# A nanobody against bacterial hemoglobin from Colletotrichum

The target is bacterial hemoglobin from Colletotrichum: MAAEAADASVAHDSHPSPASARHEIEAVSAEKMAIIHATAPLLKENAMTITMSFYHSMKDVYPELVAKFARQPRQLSTAILAYCQLLDDPPKLMRGVERIAQIHVDAEITPDLYRLVGAGFVEAVGKVLGDEATDEVLGAWDDAFRVLSDVLIAREKQIYAQAQVTKSVGEN

The starting nanobody, numbered sequentially along the chain rather than by an antibody scheme: QVQLVESGGGLVQAEGSLRLSCLVSGDIFPLSILGWYRQAPGKQREFVARIFFSNHTHYADSVRGRFTISKDNSKKTLYLQMGSLQPEDTAVYYCRLISSGAYWGQGTQVTVSS

Folding the sequences together gives this model.
């Protein structure tokens, strides 16, 4: 699902121009980013358990989501950990986002699915880490995933809009 | 937009019981992680209980065994059943939604008399 490296040369052009608006997304606060970086090693140590807890919780509630990710389930938490840590490094983040957004459009991933994944991930962190998953830790990772999701959703909207413009022009 | 409205607080004698309710407005219930927090006079707000959207629960040590958090998805309502109440449970109790921003209710006063 997630990509590790992105080819920055894929980016291109011009219309419509939210160029000055790099799609304003609320940033994760410096305080919360510090929590993300400080707790990421602990989450990484527990990544497989967090992923299994995620799928266990989601299997009964949203089995269709589990089916979409079943082919490579152990990558989910690793990808979330990597990309949330990049929220304070926009150039590196955006290289990965471009490829992921196209994959998600092709797979028909919806904004509601991001909410489900975020809720499931934060729940899995809370269940696995117990007392170490304080409100501050859970809130930081929830905000990080929400911001990451907003970035992906914004890019996906652009991809859909570009497809509509191409379709309208082609049908003239 | 999300709003949280607590109710059910009041004055109760030690060893008594109360049930707090929190009505959650918005379409994100039941995906929410919800919790109860409390703030005693002159003290910092502290965690009481949390319920995950899968219905898994977590409690502060000071209330474990005496309090039960639960929810009713059809009524979009979070509950805290408080039993064996003691004067140190006196506080303003707050409902909180953790996912998708930090939303808090206005609080409801619980006073436990000796």
């Amino acid at each position: 699902m997630a990509a590790e490296a992105a080819d920055a040369s894929v980016a291109h052009d011009s219309h419509p121009s939210p160029a000055s608006a790099r799609h304003e997304i609320e940033a994760v606060s410096a305080e919360k980013m510090a929590i993300i970086h400080a707790t990421a090693p602990l989450l990484k140590e527990n990544a497989m358990t967090i992923t299994m807890s995620f799928y266990h919780s989601m299997k009964d509630v949203y089995p269709e989501l589990v089916a979409k990710f079943a082919r490579q389930p152990r990558q989910l938490s690793t990808a979330i950990l990597a990309y949330c840590q990049l929220l304070d490094d926009p150039p590196k983040l955006m290289r990965g986002v471009e490829r992921i957004a196209q994959i998600h459009v092709d797979a028909e991933i919806t904004p509601d699915l991001y909410r489900l994944v975020g809720a499931g991930f934060v729940e899995a962190v809370g269940k696995v880490l117990g007392d170490e998953a304080t409100d501050e830790v859970l809130g930081a990772w929830d905000d990080a995933f929400r911001v990451l999701s907003d970035v992906l959703i914004a890019r996906e909207k652009q991809i859909y809009a570009q497809a509509q413009v191409t379709k309208s022009v082609g049908e003239n | 937009q999300v709003q949280l409205v607590e109710s059910g607080g009041g004055l109760v004698q030690a060893e008594g019981s109360l049930r707090l309710s929190c009505l959650v407005s918005g379409d994100i219930f039941p995906l929410s992680i919800l919790g109860w927090y409390r703030q005693a006079p002159g003290k910092q707000r502290e965690f009481v209980a949390r319920i995950f959207f899968s219905n898994h629960t977590h409690y502060a040590d000071s209330v474990r065994g005496r309090f039960t958090i639960s929810k009713d998805n059809s009524k979009k309502t979070l509950y805290l059943q408080m039993g064996s109440l003691q004067p140190e449970d006196t506080a303003v109790y707050y409902c909180r939604l953790i996912s998708s921003g930090a939303y808090w209710g206005q609080g409801t006063q619980v006073t436990v008399s000796s």

All the structures and changes in binding described here are computed, not measured.

## The CDR loops and the target's Asp135

The first variant changes the binder's Asp27 to Trp, Leu31 to Arg, His56 to Tyr and Ser99 to Lys. Computationally, it compares very unfavorably with the starting sequence, which remains the working design. Leu31 originally lies against the target's Leu116, so a charge there may be unwelcome. But the variant has no reliable pose, and no one change can be blamed.

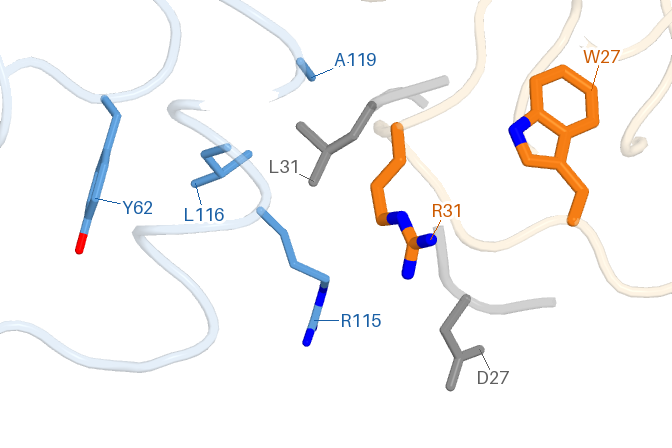
Leu31 to Arg and Asp27 to Trp, with target Tyr62, Arg115, Leu116 and Ala119; old side chains are gray, new ones orange and target residues blue. The close-ups each come from a single predicted structure, whose polar contacts are dashed; the description keeps to bonds found in a majority of the models.

Once His56 goes to Tyr and His58 to Thr, the binder is predicted to grip more tightly, and this becomes the working design. Tyr56 rests on the target's Lys127 as the histidine did, perhaps offering more surface to the lysine's aliphatic stem. Thr58 gives up a hydrogen bond to target Asp131, while the binder's Ser100 gains one to Arg146. The two changes cannot be credited separately.

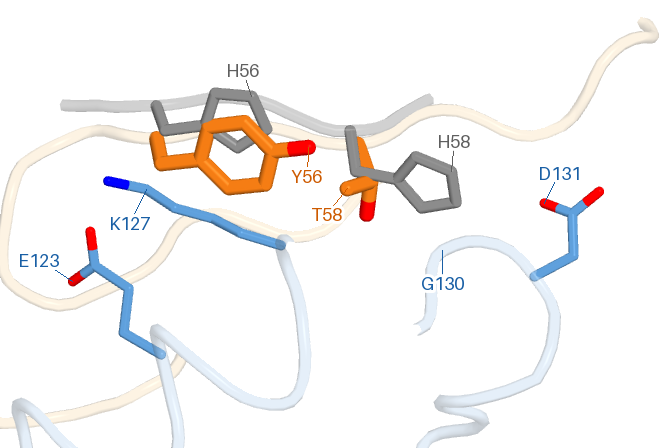
His56 to Tyr and His58 to Thr, with target Glu123, Lys127, Gly130 and Asp131.

The Arg50 to Phe variant is predicted to bind far worse and is dropped. Arg50 forms a salt bridge with the target's Asp135 and leans on Leu138. A phenyl ring could supply nonpolar contact but cannot pair with a carboxylate, which probably explains why no convincing pose emerges.

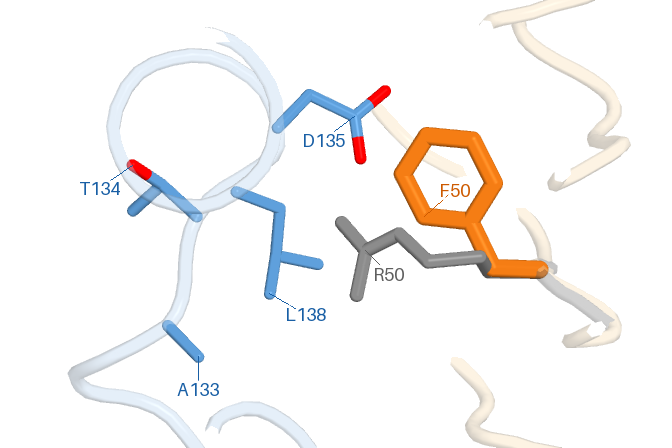
Arg50 to Phe, overlaid on the earlier pose, with target Ala133, Thr134, Asp135 and Leu138.

If you change Leu31 to Arg and put Leu in place of Arg50, Phe52 and Ile98, predicted binding falls steeply, so none is kept. The model cannot place this variant with confidence. Losing the Arg50 salt bridge may be enough, but the binder also loses the Phe52 ring from target Glu123, Gly126 and Leu138, and brings Arg31 to a site beside the like-charged Arg115.

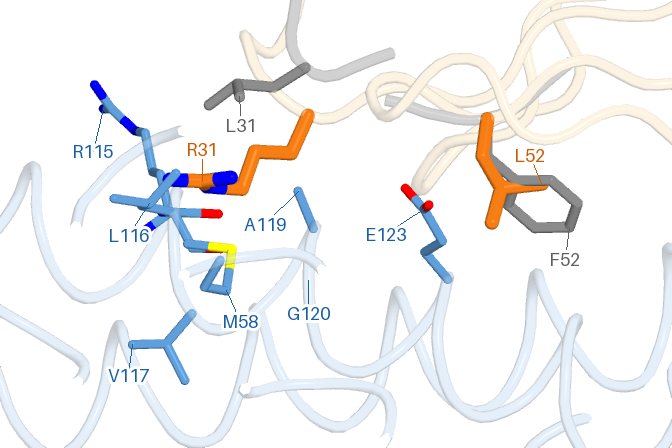
Phe52 to Leu and Leu31 to Arg, overlaid on the earlier pose, with target Arg115, Leu116, Ala119 and Glu123 among the residues drawn.

## CDR2 along the Glu123 helix, and CDR3

With Ser54 changed to Thr, the modelled hold tightens, and the change is carried forward. Threonine keeps both the backbone and side-chain hydrogen bonds to the target's Glu123 and adds packing against it, as does the binder's Tyr56. The extra methyl group plausibly improves the fit, outweighing a lost backbone hydrogen bond between Ser100 and target Asp142.

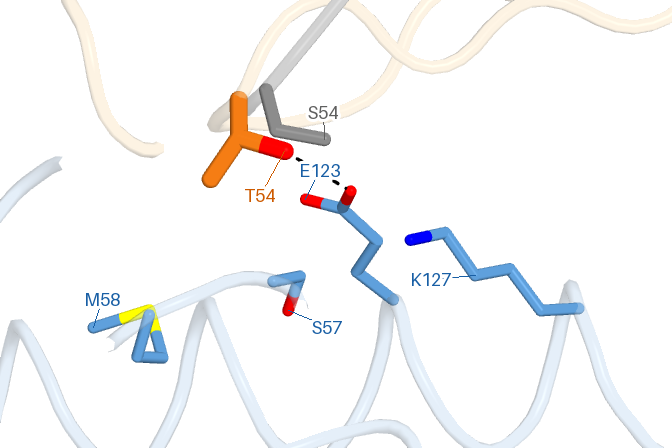
Ser54 to Thr, with target Ser57, Met58, Glu123 and Lys127.

All told, the variant combining Phe52 to Leu, Phe53 to Leu, Tyr56 to Arg and Ser100 to Tyr is expected to bind far more weakly, and is discarded. It has no dependable pose, but it strips three rings from CDR2, including that of Phe53, which sits against the target's Met58, Tyr62 and Ala119. It also replaces a small residue touching target Lys32 and Asp143 with a bulky one. Any of these could contribute.

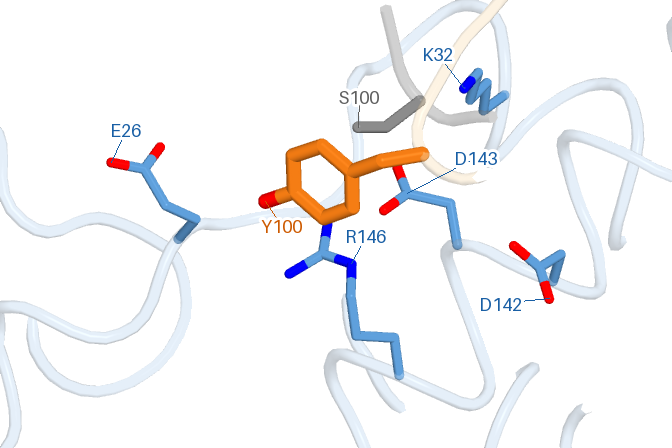
Ser100 to Tyr, overlaid on the earlier pose, with target Glu26, Lys32, Asp142, Asp143 and Arg146.

The binder carrying Ile98 to Leu and Ser99 to Arg is computed to bind comparably to the working design, which stands. Leu98 extends its contact from the target's Asp135 to Leu138 and Gly139. Arg99, replacing a serine that only grazes the target, ends up near Arg146. Better packing and charge repulsion may be cancelling.

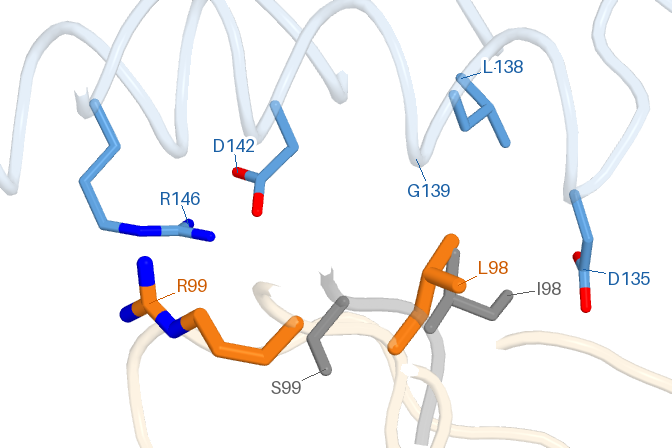
Ile98 to Leu and Ser99 to Arg, with target Asp135, Leu138, Gly139, Asp142 and Arg146.

Once Arg50 becomes Glu and Phe53 becomes Leu, the predicted grip is far looser, and both are rejected. No trustworthy pose is found. Glu50 would put a negative charge opposite the target's Asp135, turning attraction into repulsion. Since replacing Arg50 alone is already so costly, this says little about leucine at 53.

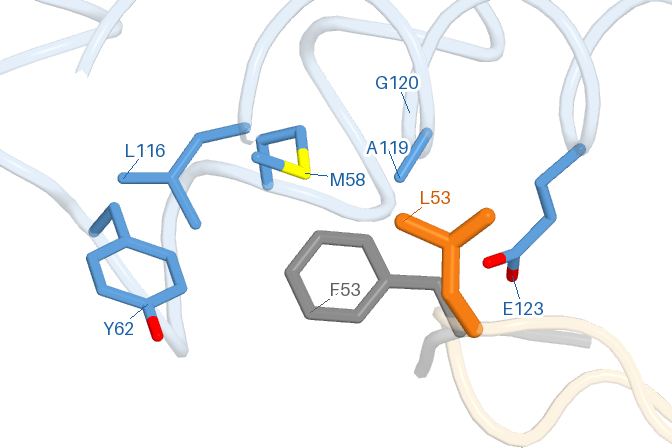
Phe53 to Leu, overlaid on the earlier pose, with target Met58, Tyr62, Leu116, Ala119, Gly120 and Glu123.

The variant with Tyr56 to Gly, Ile98 to Val and Ser99 to Arg is predicted to bind about as well, so the working design is unchanged. Gly56 loses the ring's packing on target Glu123 and Lys127 but makes a backbone hydrogen bond to Glu123. Val98 still touches Asp135, and this time Arg99 finds a salt bridge with the target's Asp142. The new polar contacts may offset the missing ring.

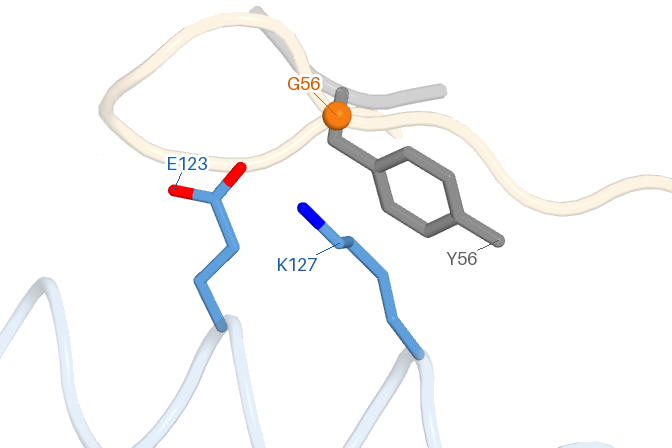
Tyr56 to Gly, with target Glu123 and Lys127.

If you change Phe53 to Gly, Tyr56 to Thr, Arg96 to Val and Ser100 to Thr, computed binding drops sharply, and the set is abandoned. The pose becomes uncertain. Glycine would vacate the nonpolar site of Phe53, and valine cannot make the salt bridges from Arg96 to target Asp135 and Glu136. Both are likely losses, though neither is isolated.

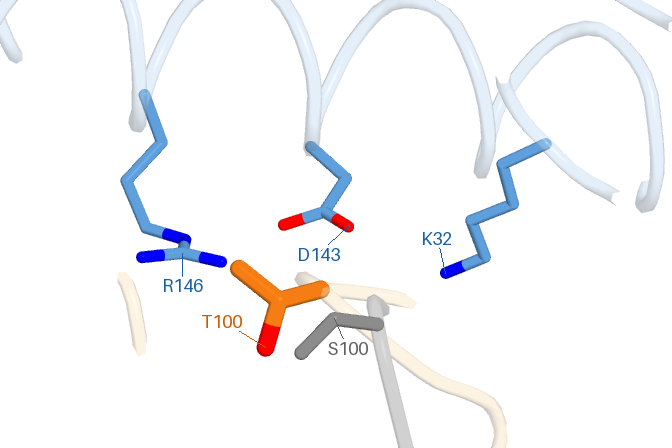
Ser100 to Thr, overlaid on the earlier pose, with target Lys32, Asp143 and Arg146.

With the binder's Ser32 changed to Ala, Thr58 to His, Ile98 to Leu and Ser99 to Arg, the predicted hold tightens, giving a new working design. The restored His58 regains its hydrogen bond to target Asp131 and rests on Gly130. Leu98 stays against Asp135. Arg99 pairs with Asp142 and hydrogen-bonds to the backbone of Arg115, despite that residue's nearby charge. Position 32 makes no lasting contact before or after.

The changes at 98 and 99 gave no gain on their own, so His58, Ala32 or both seem to be needed here, possibly by helping Arg99 settle differently.

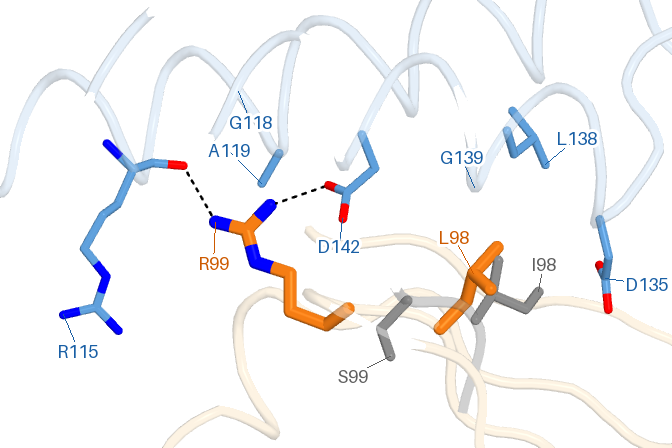
Ile98 to Leu and Ser99 to Arg, with target Arg115, Asp135, Leu138 and Asp142 among the residues drawn.

## The surface around the target's Val122 and Glu123

All told, the Tyr56 to Ser variant binds more weakly in the model, and tyrosine stays. Serine still touches target Glu123 and Lys127 and even adds a hydrogen bond to Glu123, so the contacts alone do not explain the loss. The ring may cover these side chains better, although glycine was tolerated here alongside other changes.

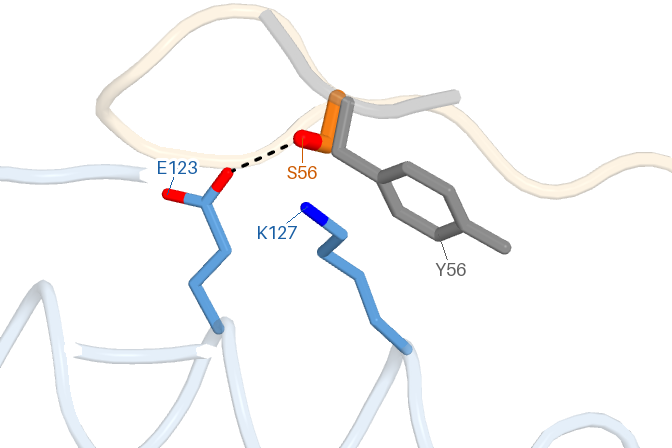
Tyr56 to Ser, with target Glu123 and Lys127.

Computationally, the binder carrying Ile33 to Met and Phe52 to Leu compares very unfavorably with the working design and is set aside. Both original residues touch the target's Leu138, and neither replacement does. Met33 keeps only Val122, and Leu52 only Glu123. The pose shifts, with the binder's Phe53 leaving Leu116 for Gly120 and Glu123, which suggests that this nonpolar pair helps fix the nanobody's position.

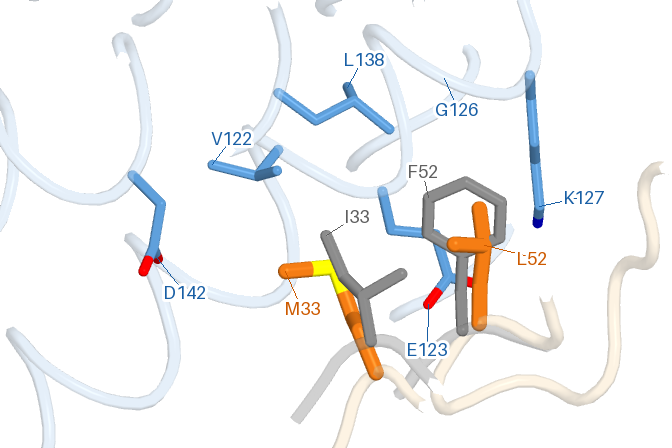
Phe52 to Leu and Ile33 to Met, with target Val122, Glu123, Gly126, Lys127, Leu138 and Asp142.

Once Leu31 goes to Ile, Arg50 to His, Thr54 to Ser and Tyr56 to Val, the binder is expected to grip far more loosely, and nothing is retained. There is no credible pose to inspect. Histidine is shorter than arginine and mostly neutral, so it probably cannot sustain the salt bridge to target Asp135. The smaller residues at 54 and 56 may also cost packing on Glu123.

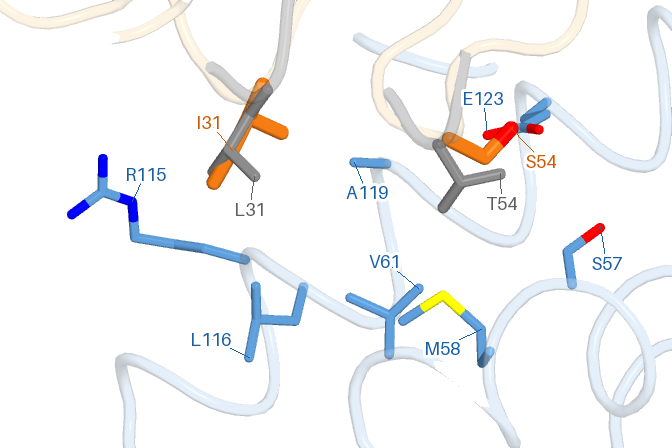
Thr54 to Ser and Leu31 to Ile, overlaid on the earlier pose, with target Val61, Arg115, Ala119 and Glu123 among the residues drawn.

The variant with Ile28 to Leu, Thr54 to Val and Ser100 to Asn is predicted to bind better and becomes the working design. Val54 loses the hydroxyl's hydrogen bond to target Glu123 and the contact with Val61, but keeps its backbone bond and packing on Glu123. The backbones of the binder's Asn55 and Tyr56 now bond to that glutamate too, so the hydroxyl appears dispensable.

Asn100 makes a backbone hydrogen bond to target Asp142 and lies against Arg146, both of which serine only brushed. Position 28 has no persistent contact either way. The gain belongs to the set as a whole.

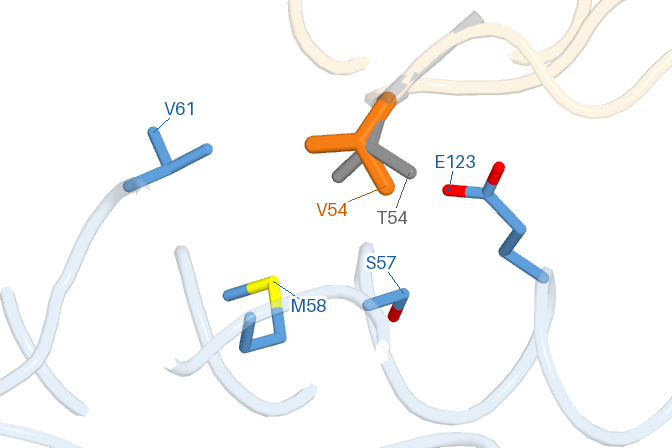
Thr54 to Val, with target Ser57, Met58, Val61 and Glu123.

If you change only Phe52 to Leu, predicted binding goes down, so phenylalanine stays. The ring spans the target's Val122, Glu123, Gly126 and Leu138, whereas leucine reaches just Glu123. The binder's Arg99 and Asn100 also lose their hydrogen bonds involving backbone atoms, and a few new contacts elsewhere do not compensate. A flat ring seems suited to the opening that a glycine leaves on a helix.

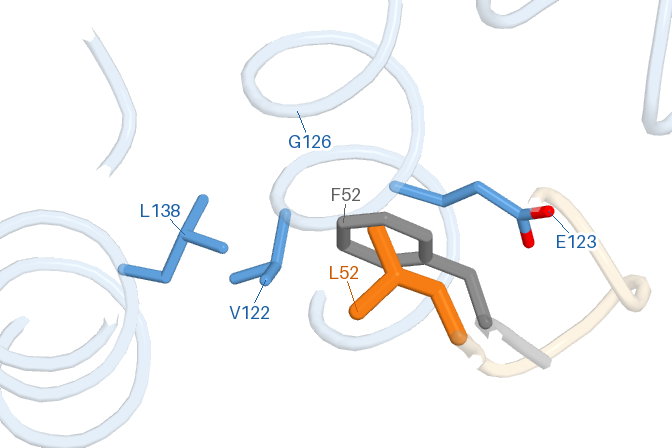
Phe52 to Leu, with target Val122, Glu123, Gly126 and Leu138.

With Ile33 changed to Phe, the computed hold is essentially unchanged, and isoleucine is kept. Phe33 preserves the contacts with target Val122 and Leu138 and reaches Asp142, while the binder's Asn100 loses its backbone bond to that aspartate. There appears to be room for a larger nonpolar residue, but no net reward.

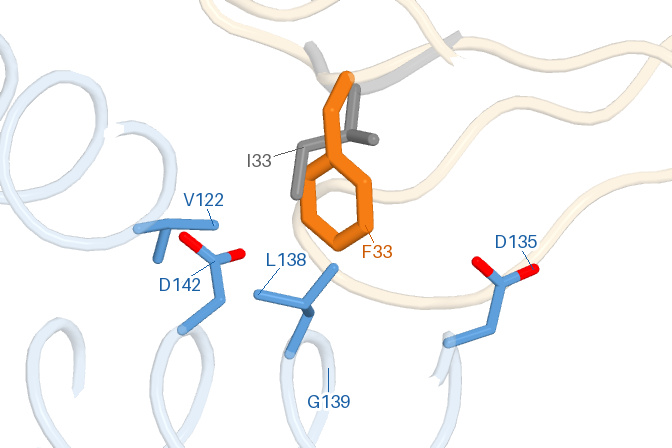
Ile33 to Phe, with target Val122, Asp135, Leu138, Gly139 and Asp142.

## The whole interface

The best design is the one that adds Leu28, Val54 and Asn100 to the earlier Ala32, Tyr56, Leu98 and Arg99, with the original His58 restored. It is predicted to bind far better than the start, with a confidently modelled interface.

Its sequence is: QVQLVESGGGLVQAEGSLRLSCLVSGDLFPLAILGWYRQAPGKQREFVARIFFVNYTHYADSVRGRFTISKDNSKKTLYLQMGSLQPEDTAVYYCRLLRNGAYWGQGTQVTVSS

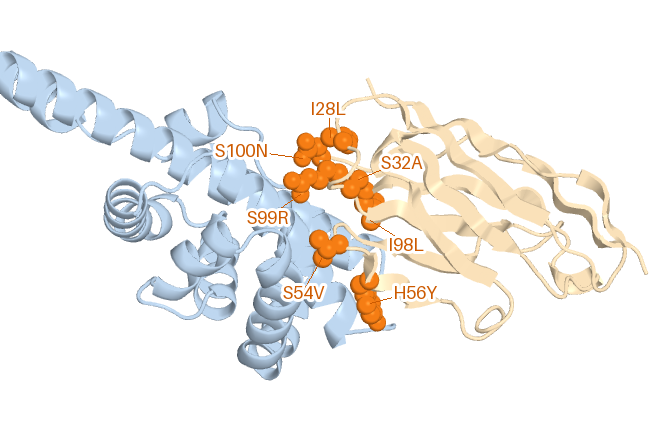
The final complex, with the target pale blue, the binder pale orange and side chains that differ from the start shown as orange spheres.

Above all, the predictions favor a long, positive side chain at binder position 50, paired with the target's Asp135. The binder's Arg96 and Tyr37 engage the same aspartate, though neither was changed alone. Beside them, the predictions favor an aromatic ring at 52 over target Gly126, and Ile or Phe at 33 against Val122 and Leu138. Leu31 and Phe53 cover the nonpolar surface around target Ala119, and were replaced only in combinations that fared badly.

Around target Glu123, the favored arrangement is backbone hydrogen bonding from CDR2, with a small branched residue at 54 and tyrosine at 56. At the edges, the best design sets His58 against target Asp131, and Arg99 and Asn100 against Asp142, though these were adopted only in groups. The predictions argue against a neutral or acidic residue at 50, leucine at 52, serine at 56 and losing several CDR2 rings at once, and they suggest keeping an arginine at 99 pointed toward Asp142 rather than Arg146.